A phenylalanine on a loop was the most distinctive residue of this site on a DUF1273 domain-containing protein from Bacillota. The site also included a helical patch bearing a tyrosine, a methionine and a proline. The binder was a 71-residue minibinder. Nothing was measured: all structures and outcomes described here were computed predictions.

Target sequence: MNNMTGGLHVKRKLIREKTVCFTGHRSEKLPKGEALEHLRIRLSEEIEKAIKDGYNTFIFGGAYGWDLMAAVEVVKKKTVIDFDNPRYIRLIAVIPYEEQAVRYSIADHELYYEIMPKCDEVITLNTHYNIRCYAQRNQYMVEHSSRIICYWNRQARSGTAQTVRMADKESLEIINLYE

Starting binder sequence: MERVEIEDFRYGGRPFMRVRIASAETGEPYLQVTVRATPERRRIRREFLEAWAKRPSRELIRQFVRDLEAA

Modelled complex:
């Protein structure tokens, strides 16, 4: 059977009230070692909580660090089997321009290309870099979401700070895992 | 019984296999596993499809997903 709300291979409209987005620092500002593993567990728990709260769609921006770590945790949730209580989890990448990952480290580039094929959809906003592409990507994610799970050190100058300000302006529920 | 769809595709020049499981009652997909399509995973798929053709079961799905993840 094929229909607008439940059919196979049909793109589904984003429902803001069921969509979570992510924003956060790149790897240089994330904790290391055991502290990173504790943060990963907390992130996994917030994703699971969102699923139990009725969220079924997760949007990330493809930046190395927080974004890719969050995408990995969502992919893990997509493989959980419960035949009696099935849950459909969508992962959507919203990419500011086609070559975003070209200058990533070898490890981050490999992770990026391992994650992208696991997404239900990859939305690429621009063919090439332009001065507005990151802000455009951030606004897109916030406009289509009602919860944001972030890792932001509360410093006013950063792409993460910009996205959190956008989320606050749009009255998203903000969950900041920075301690 | 659940419907199982398996798709081969390439991304960034690399081969992948995507498995989707859909509810028999609603047709709604509720499980998706995407992995690099290695020879070992192709063997796991072949064995799964052979067993599925004989007698579909939810346990076969669990084992298939577990084997793909562990490989």
């Amino acid at each position: 059977m094929n229909n607008m709300t439940g059919g196979l291979h049909v793109k589904r409209k984003l429902i803001r009230e069921k969509t979570v987005c992510f924003t956060g620092h790149r790897s240089e500002k994330l904790p290391k070692g055991e502290a990173l593993e504790h943060l990963r567990i907390r992130l996994s728990e917030e994703i699971e909580k969102a699923i139990k709260d009725g969220y079924n769609t997760f949007i990330f921006g493809g930046a190395y660090g927080w974004d890719l770590m969050a995408a990995v945790e969502v992919v893990k949730k997509k493989t959980v089997i419960d035949f009696d209580n099935p849950r459909y989890i969508r992962l959507i990448a919203v990419i500011p321009y086609e070559e975003q990952a070209v200058r990533y480290s070898i490890a981050d580039h490999e992770l990026y290309y391992e994650i992208m094929p696991k997404c239900d959809e990859v939305i690429t906003l621009n063919t090439h870099y332009n001065i507005r592409c990151y802000a455009q990507r951030n606004q897109y994610m916030v406009e289509h979401s009602s919860r944001i799970i972030c890792y932001w050190n509360r410093q006013a100058r950063s792409g993460t700070a910009q996205t959190v300000r956008m989320a606050d302006k749009e009255s998203l529920e903000i969950i900041n895992l920075y301690e | 019984m659940e419907r199982v769809e398996i798709e081969d595709f390439r991304y960034g020049g690399r081969p992948f296999m995507r498995v989707r499981i859909a509810s028999a009652e609603t047709g709604e997909p509720y499980l998706q596993v995407t992995v690099r399509a290695t020879p070992e995973r192709r063997r796991i798929r072949r064995e799964f499809l052979e067993a599925w053709a004989k007698r579909p079961s939810r346990e076969l799905i669990r084992q298939f997903v577990r084997d793909l993840e562990a490989a």

At the start, the binder's third strand and second helix lay against target Thr79, Ile81 and Phe83, while its first two strands met the patch around target Pro117. Each variant was made from the best design so far and compared with it.

The first variant paired Tyr30→Ile, in the third strand, with Glu69→Leu, in the second helix, and the predicted effect on binding was favorable. Isoleucine kept the tyrosine's contacts with target Phe83 and Pro86, and leucine lay against target Thr79 as glutamate had. Less polar side chains may have suited this largely nonpolar surface, though neither mutation was tested alone. Both were carried forward.

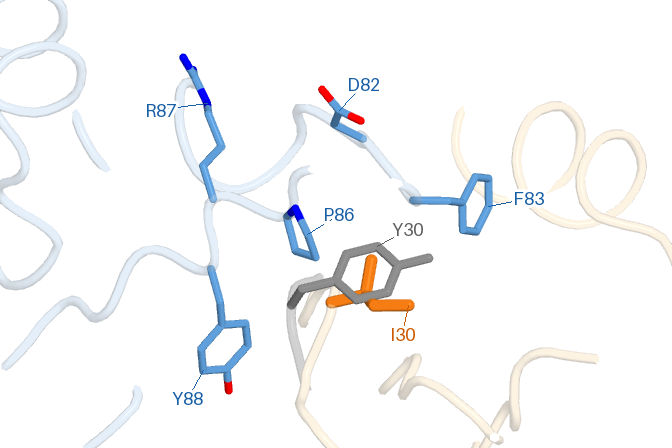
Tyr30→Ile, with the old side chain in gray, the new one in orange, and target residues including Phe83 and Pro86 in blue. Dashes in these pictures mark polar contacts in a single prediction; the discussion ignores those that don't recur across predictions.

Next came Thr34→Arg in the third strand with Arg62→Tyr in the second helix: predicted binding worsened greatly. Threonine had rested on target Pro117 and Lys118. Arginine left the proline and formed a salt bridge with target Asp120, but approached the like charge of target Lys78. Position 62 switched from target Phe83 to Ile81. The binder shifted, and its Arg14 and Arg18 lost polar contacts with the helical patch. Either mutation could have been responsible, and both were dropped.

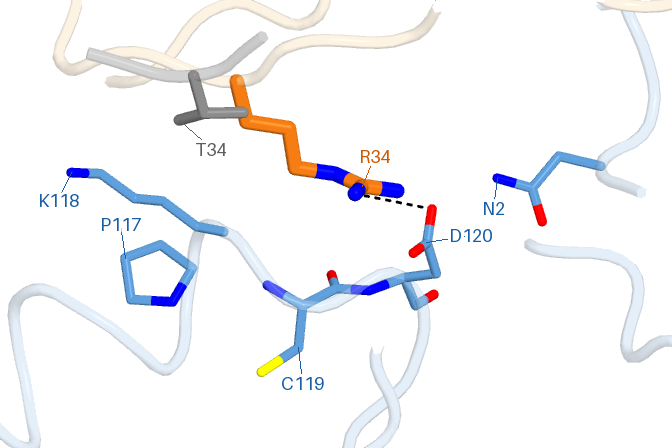
Thr34→Arg beside target Pro117, Lys118, Cys119 and Asp120.

When the binder took on Gln32→Thr, in the third strand, its modelled engagement with the target was preserved. Glutamine had touched target Tyr88 and hydrogen-bonded to Asp120, whereas threonine bonded to Tyr88, plausibly an even trade. Glutamine stayed.

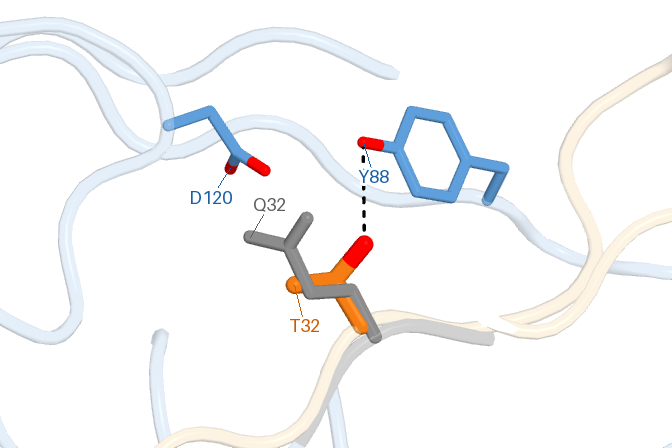
Gln32→Thr with target Tyr88 and Asp120.

Leu69→Ser was expected to leave affinity intact. The small serine only grazed target Thr79, suggesting that leucine's packing there contributed little. Leucine was nevertheless retained.

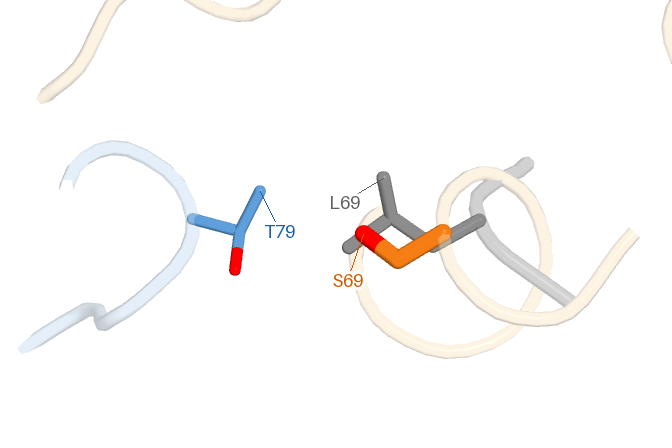
Leu69→Ser next to target Thr79.

For Gln32→Arg with Leu69→Val, the computed effect on binding was roughly neutral. Arginine replaced the hydrogen bond to target Asp120 with a salt bridge, but repulsion from nearby target Lys78 may have offset it. Valine maintained the contact with target Thr79. Neither was adopted.

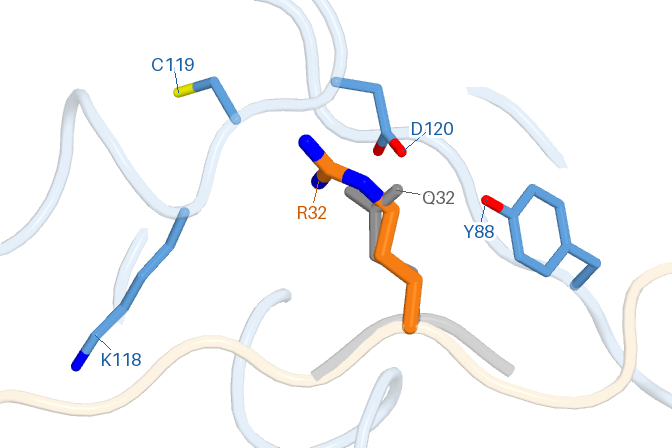
Gln32→Arg near target Tyr88, Lys118 and Asp120.

With Leu31→Ala, in the third strand, predicted binding improved. Leucine had contacted target Thr79 and Ile81, while alanine reached only Ile81. The neighboring binder Gln32 gave up its bond to target Asp120 and formed a backbone-to-backbone hydrogen bond with target Lys78. Removing bulk probably let the main chains approach each other, which can be worth more than a side-chain contact. This became the best design so far.

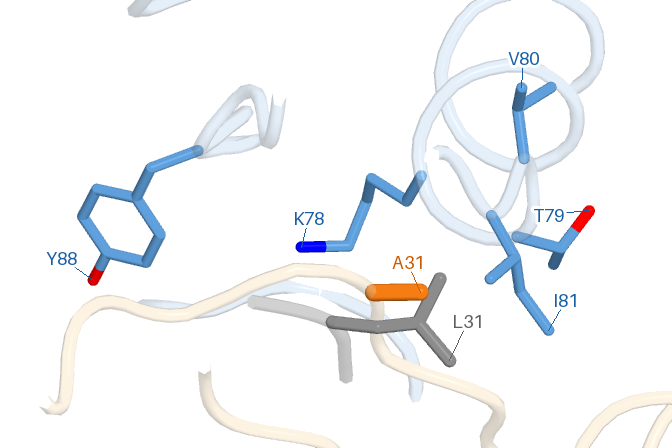
Leu31→Ala facing target Lys78, Thr79 and Ile81.

When the third strand took on Ala31→Asn and Arg36→Tyr, modelled engagement was impaired. Asparagine still touched target Ile81 and bonded to the backbone of Lys78 and Val80, but binder Gln32 lost its backbone bond and binder Val33 left target Thr79. Arginine had formed salt bridges with target Glu110 and Glu114, whereas tyrosine found no lasting partner. Renewed bulk, lost charge pairing or both could explain the result, and the pair was discarded.

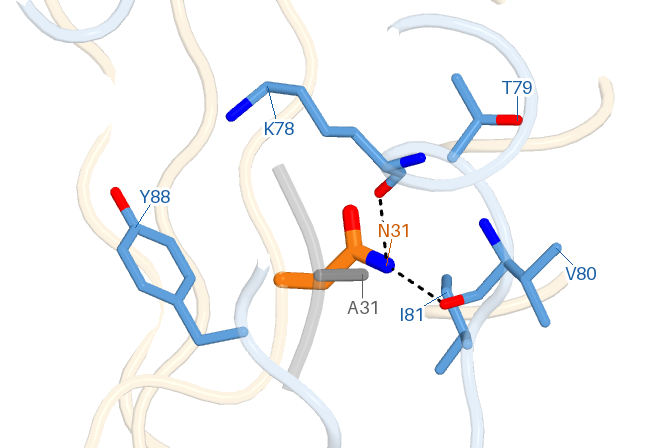
Ala31→Asn alongside target Lys78, Val80 and Ile81.

Val65→Leu, in the second helix, was expected to lower affinity. Although larger, leucine scarcely met target Ile81, against which valine had packed, and the backbone bond from binder Gln32 disappeared. The longer side chain may have fitted poorly and held the chains apart, so valine remained.

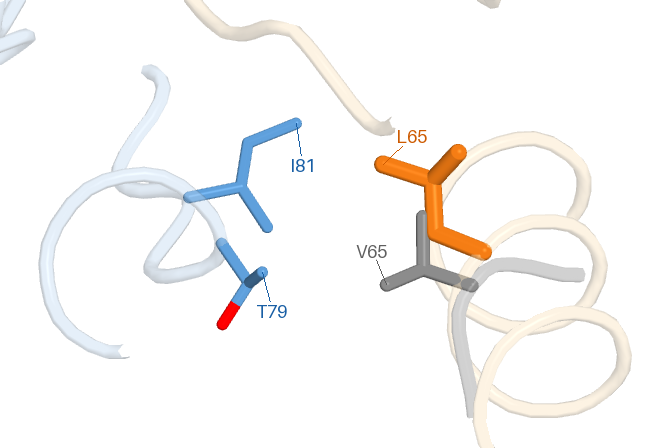
Val65→Leu with target Thr79 and Ile81.

For Arg20→Tyr, in the second strand, the predicted effect on binding was negligible. Arginine had only brushed target His9, while tyrosine lay against target Leu8 and His9 and hydrogen-bonded to the histidine. The contacts did not explain why this brought no benefit. The mutation was not kept.

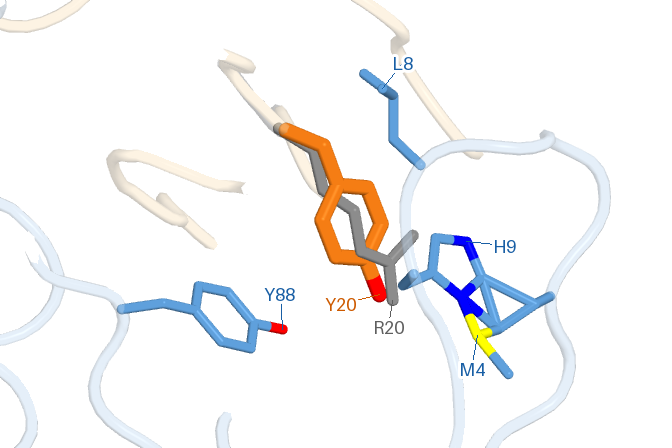
Arg20→Tyr near target Leu8 and His9.

Then came Tyr11→Lys, in the first strand: computed binding held. The ring had covered target Tyr113, Met116 and Pro117, and lysine retained only Pro117. Either that broader packing was dispensable, or a new contact between binder Ile21 and target Ile81 may have compensated. Tyrosine stayed.

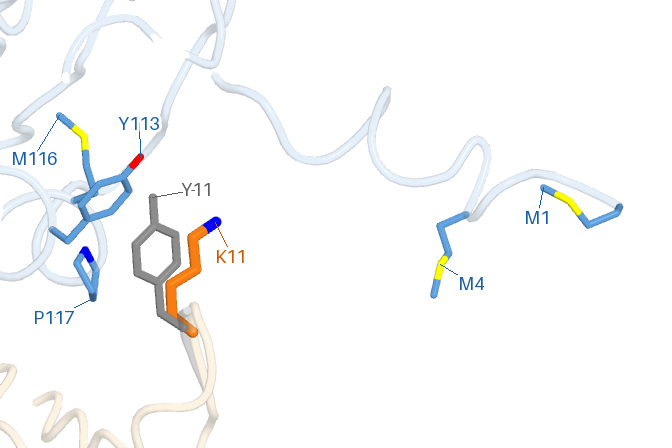
Tyr11→Lys opposite target Tyr113, Met116 and Pro117.

When the binder took on Gln32→Thr again, now beside Ala31, modelled engagement was preserved. Threonine made the same backbone bond to target Lys78 as glutamine, consistent with an interaction that needed no particular side-chain atoms. The best design so far was unchanged.

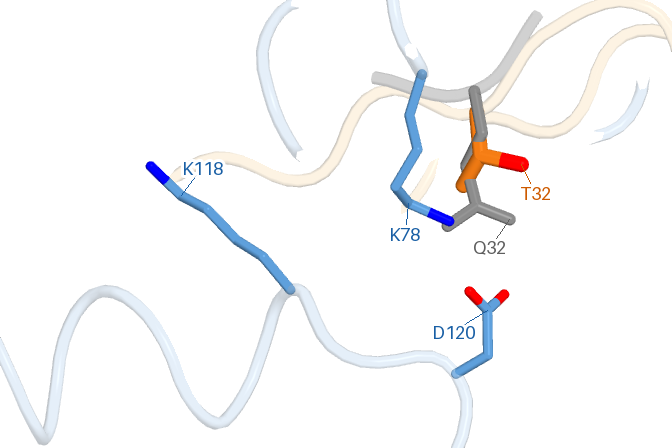
Gln32→Thr with target Lys78, Lys118 and Asp120.

Val65→Asn was expected to leave affinity about where it was. Asparagine maintained the packing against target Ile81 and added a hydrogen bond to the backbone of target Thr79. Taken with the leucine result, this suggested that fit mattered more here than hydrophobicity. Valine was retained.

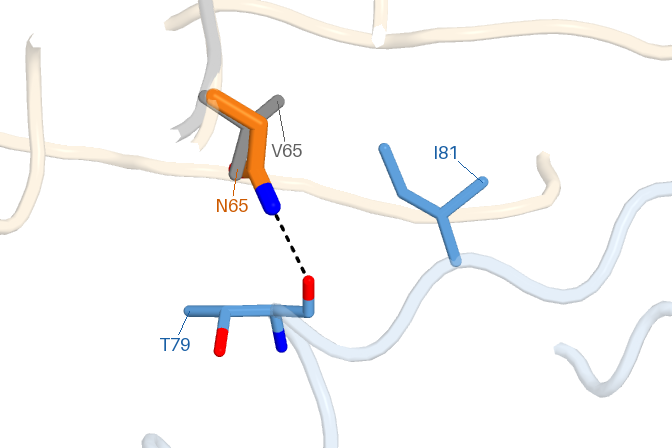
Val65→Asn beside target Thr79 and Ile81.

For Tyr11→Phe together with Ile61→Lys, in the second helix, the predicted effect on binding was strongly unfavorable. Phenylalanine reproduced the tyrosine's contacts, but lysine abandoned the isoleucine's hold on target Phe83. The binder moved, losing its backbone bond to target Lys78 and the packing of its Glu2 and Val33. Since position 11 had tolerated a harsher change, placing a charge near the target's aromatic ring was the likelier cause, although no variant isolated it. Both mutations were dropped.

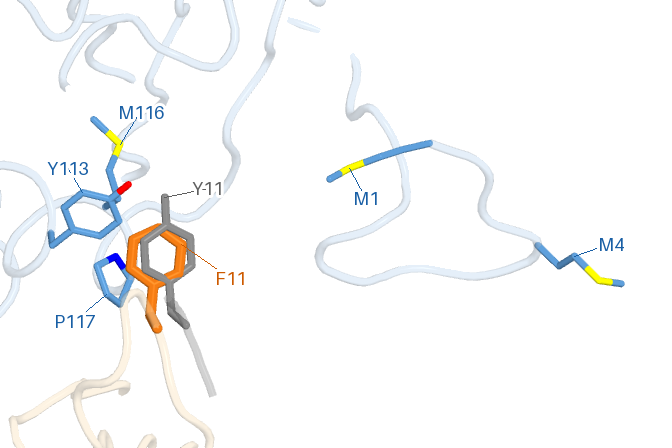
Tyr11→Phe facing target Tyr113, Met116 and Pro117.

With Gly12→Arg, in the loop after the first strand, predicted binding improved. Glycine had made no consistent contact, whereas arginine lay against target Tyr113, perhaps because its long chain and flat charged group suit an aromatic ring. Binder Glu5 also settled against target Leu8, and binder Arg20 against Leu8 and His9. The mutation was carried forward.

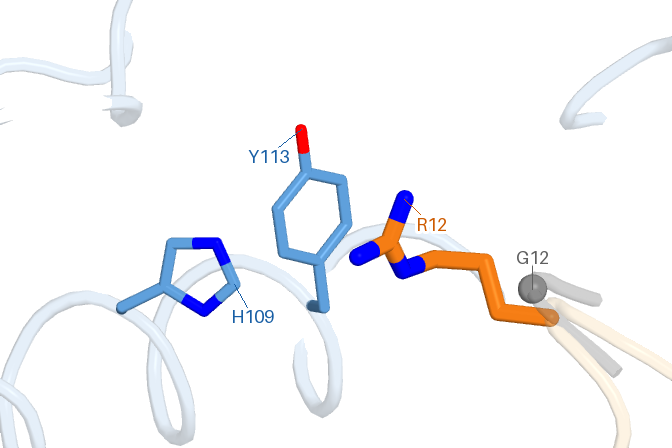
Gly12→Arg near target His109 and Tyr113.

When the binder took on Arg10→Ile, in the first strand, modelled engagement was preserved. Arginine had only skimmed target Met1, and isoleucine had no stable partner. Packing against target Leu8 and His9 was lost at little apparent cost. Arginine stayed.

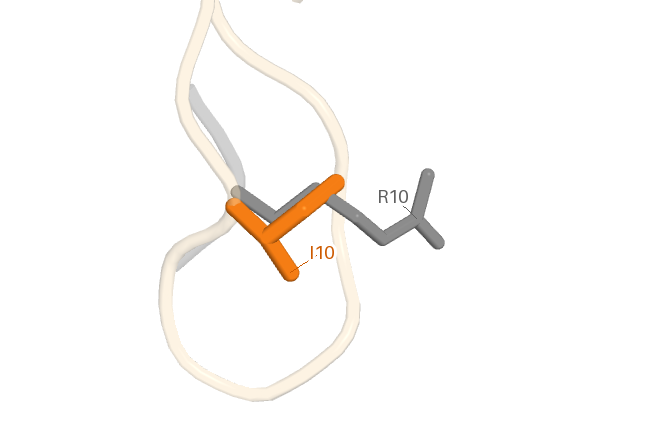
Arg10→Ile, with no target residue close enough to be drawn.

The best design overall combined Gly12→Arg, Tyr30→Ile, Leu31→Ala and Glu69→Leu. It ranked far above the starting binder, and its interface was predicted with confidence.

Final binder sequence: MERVEIEDFRYRGRPFMRVRIASAETGEPIAQVTVRATPERRRIRREFLEAWAKRPSRELIRQFVRDLLAA

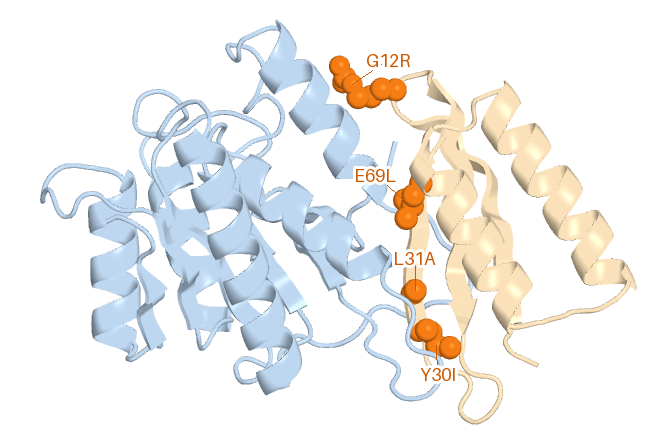
The whole final complex, with the target in pale blue, the binder in pale orange, and side chains that differ from the start as orange spheres.

The predictions favored a binder that met target Ile81 and Phe83 with nonpolar side chains such as Ile30 and Ile61, supported by Arg58 and Arg62. They favored a small residue at binder position 31 and a compact one at 65, apparently leaving room for the backbone of position 32 to bond with target Lys78. On the helical patch, they favored binder Arg12 against target Tyr113, with binder Phe9, Phe16 and Arg18 around target Pro117. Binder positions 10, 11, 20, 32 and 69 tolerated substitution. The changes to avoid were leucine at 65 and, less certainly because they came in paired mutations, lysine at 61, arginine at 34 with tyrosine at 62, and asparagine at 31 with tyrosine at 36.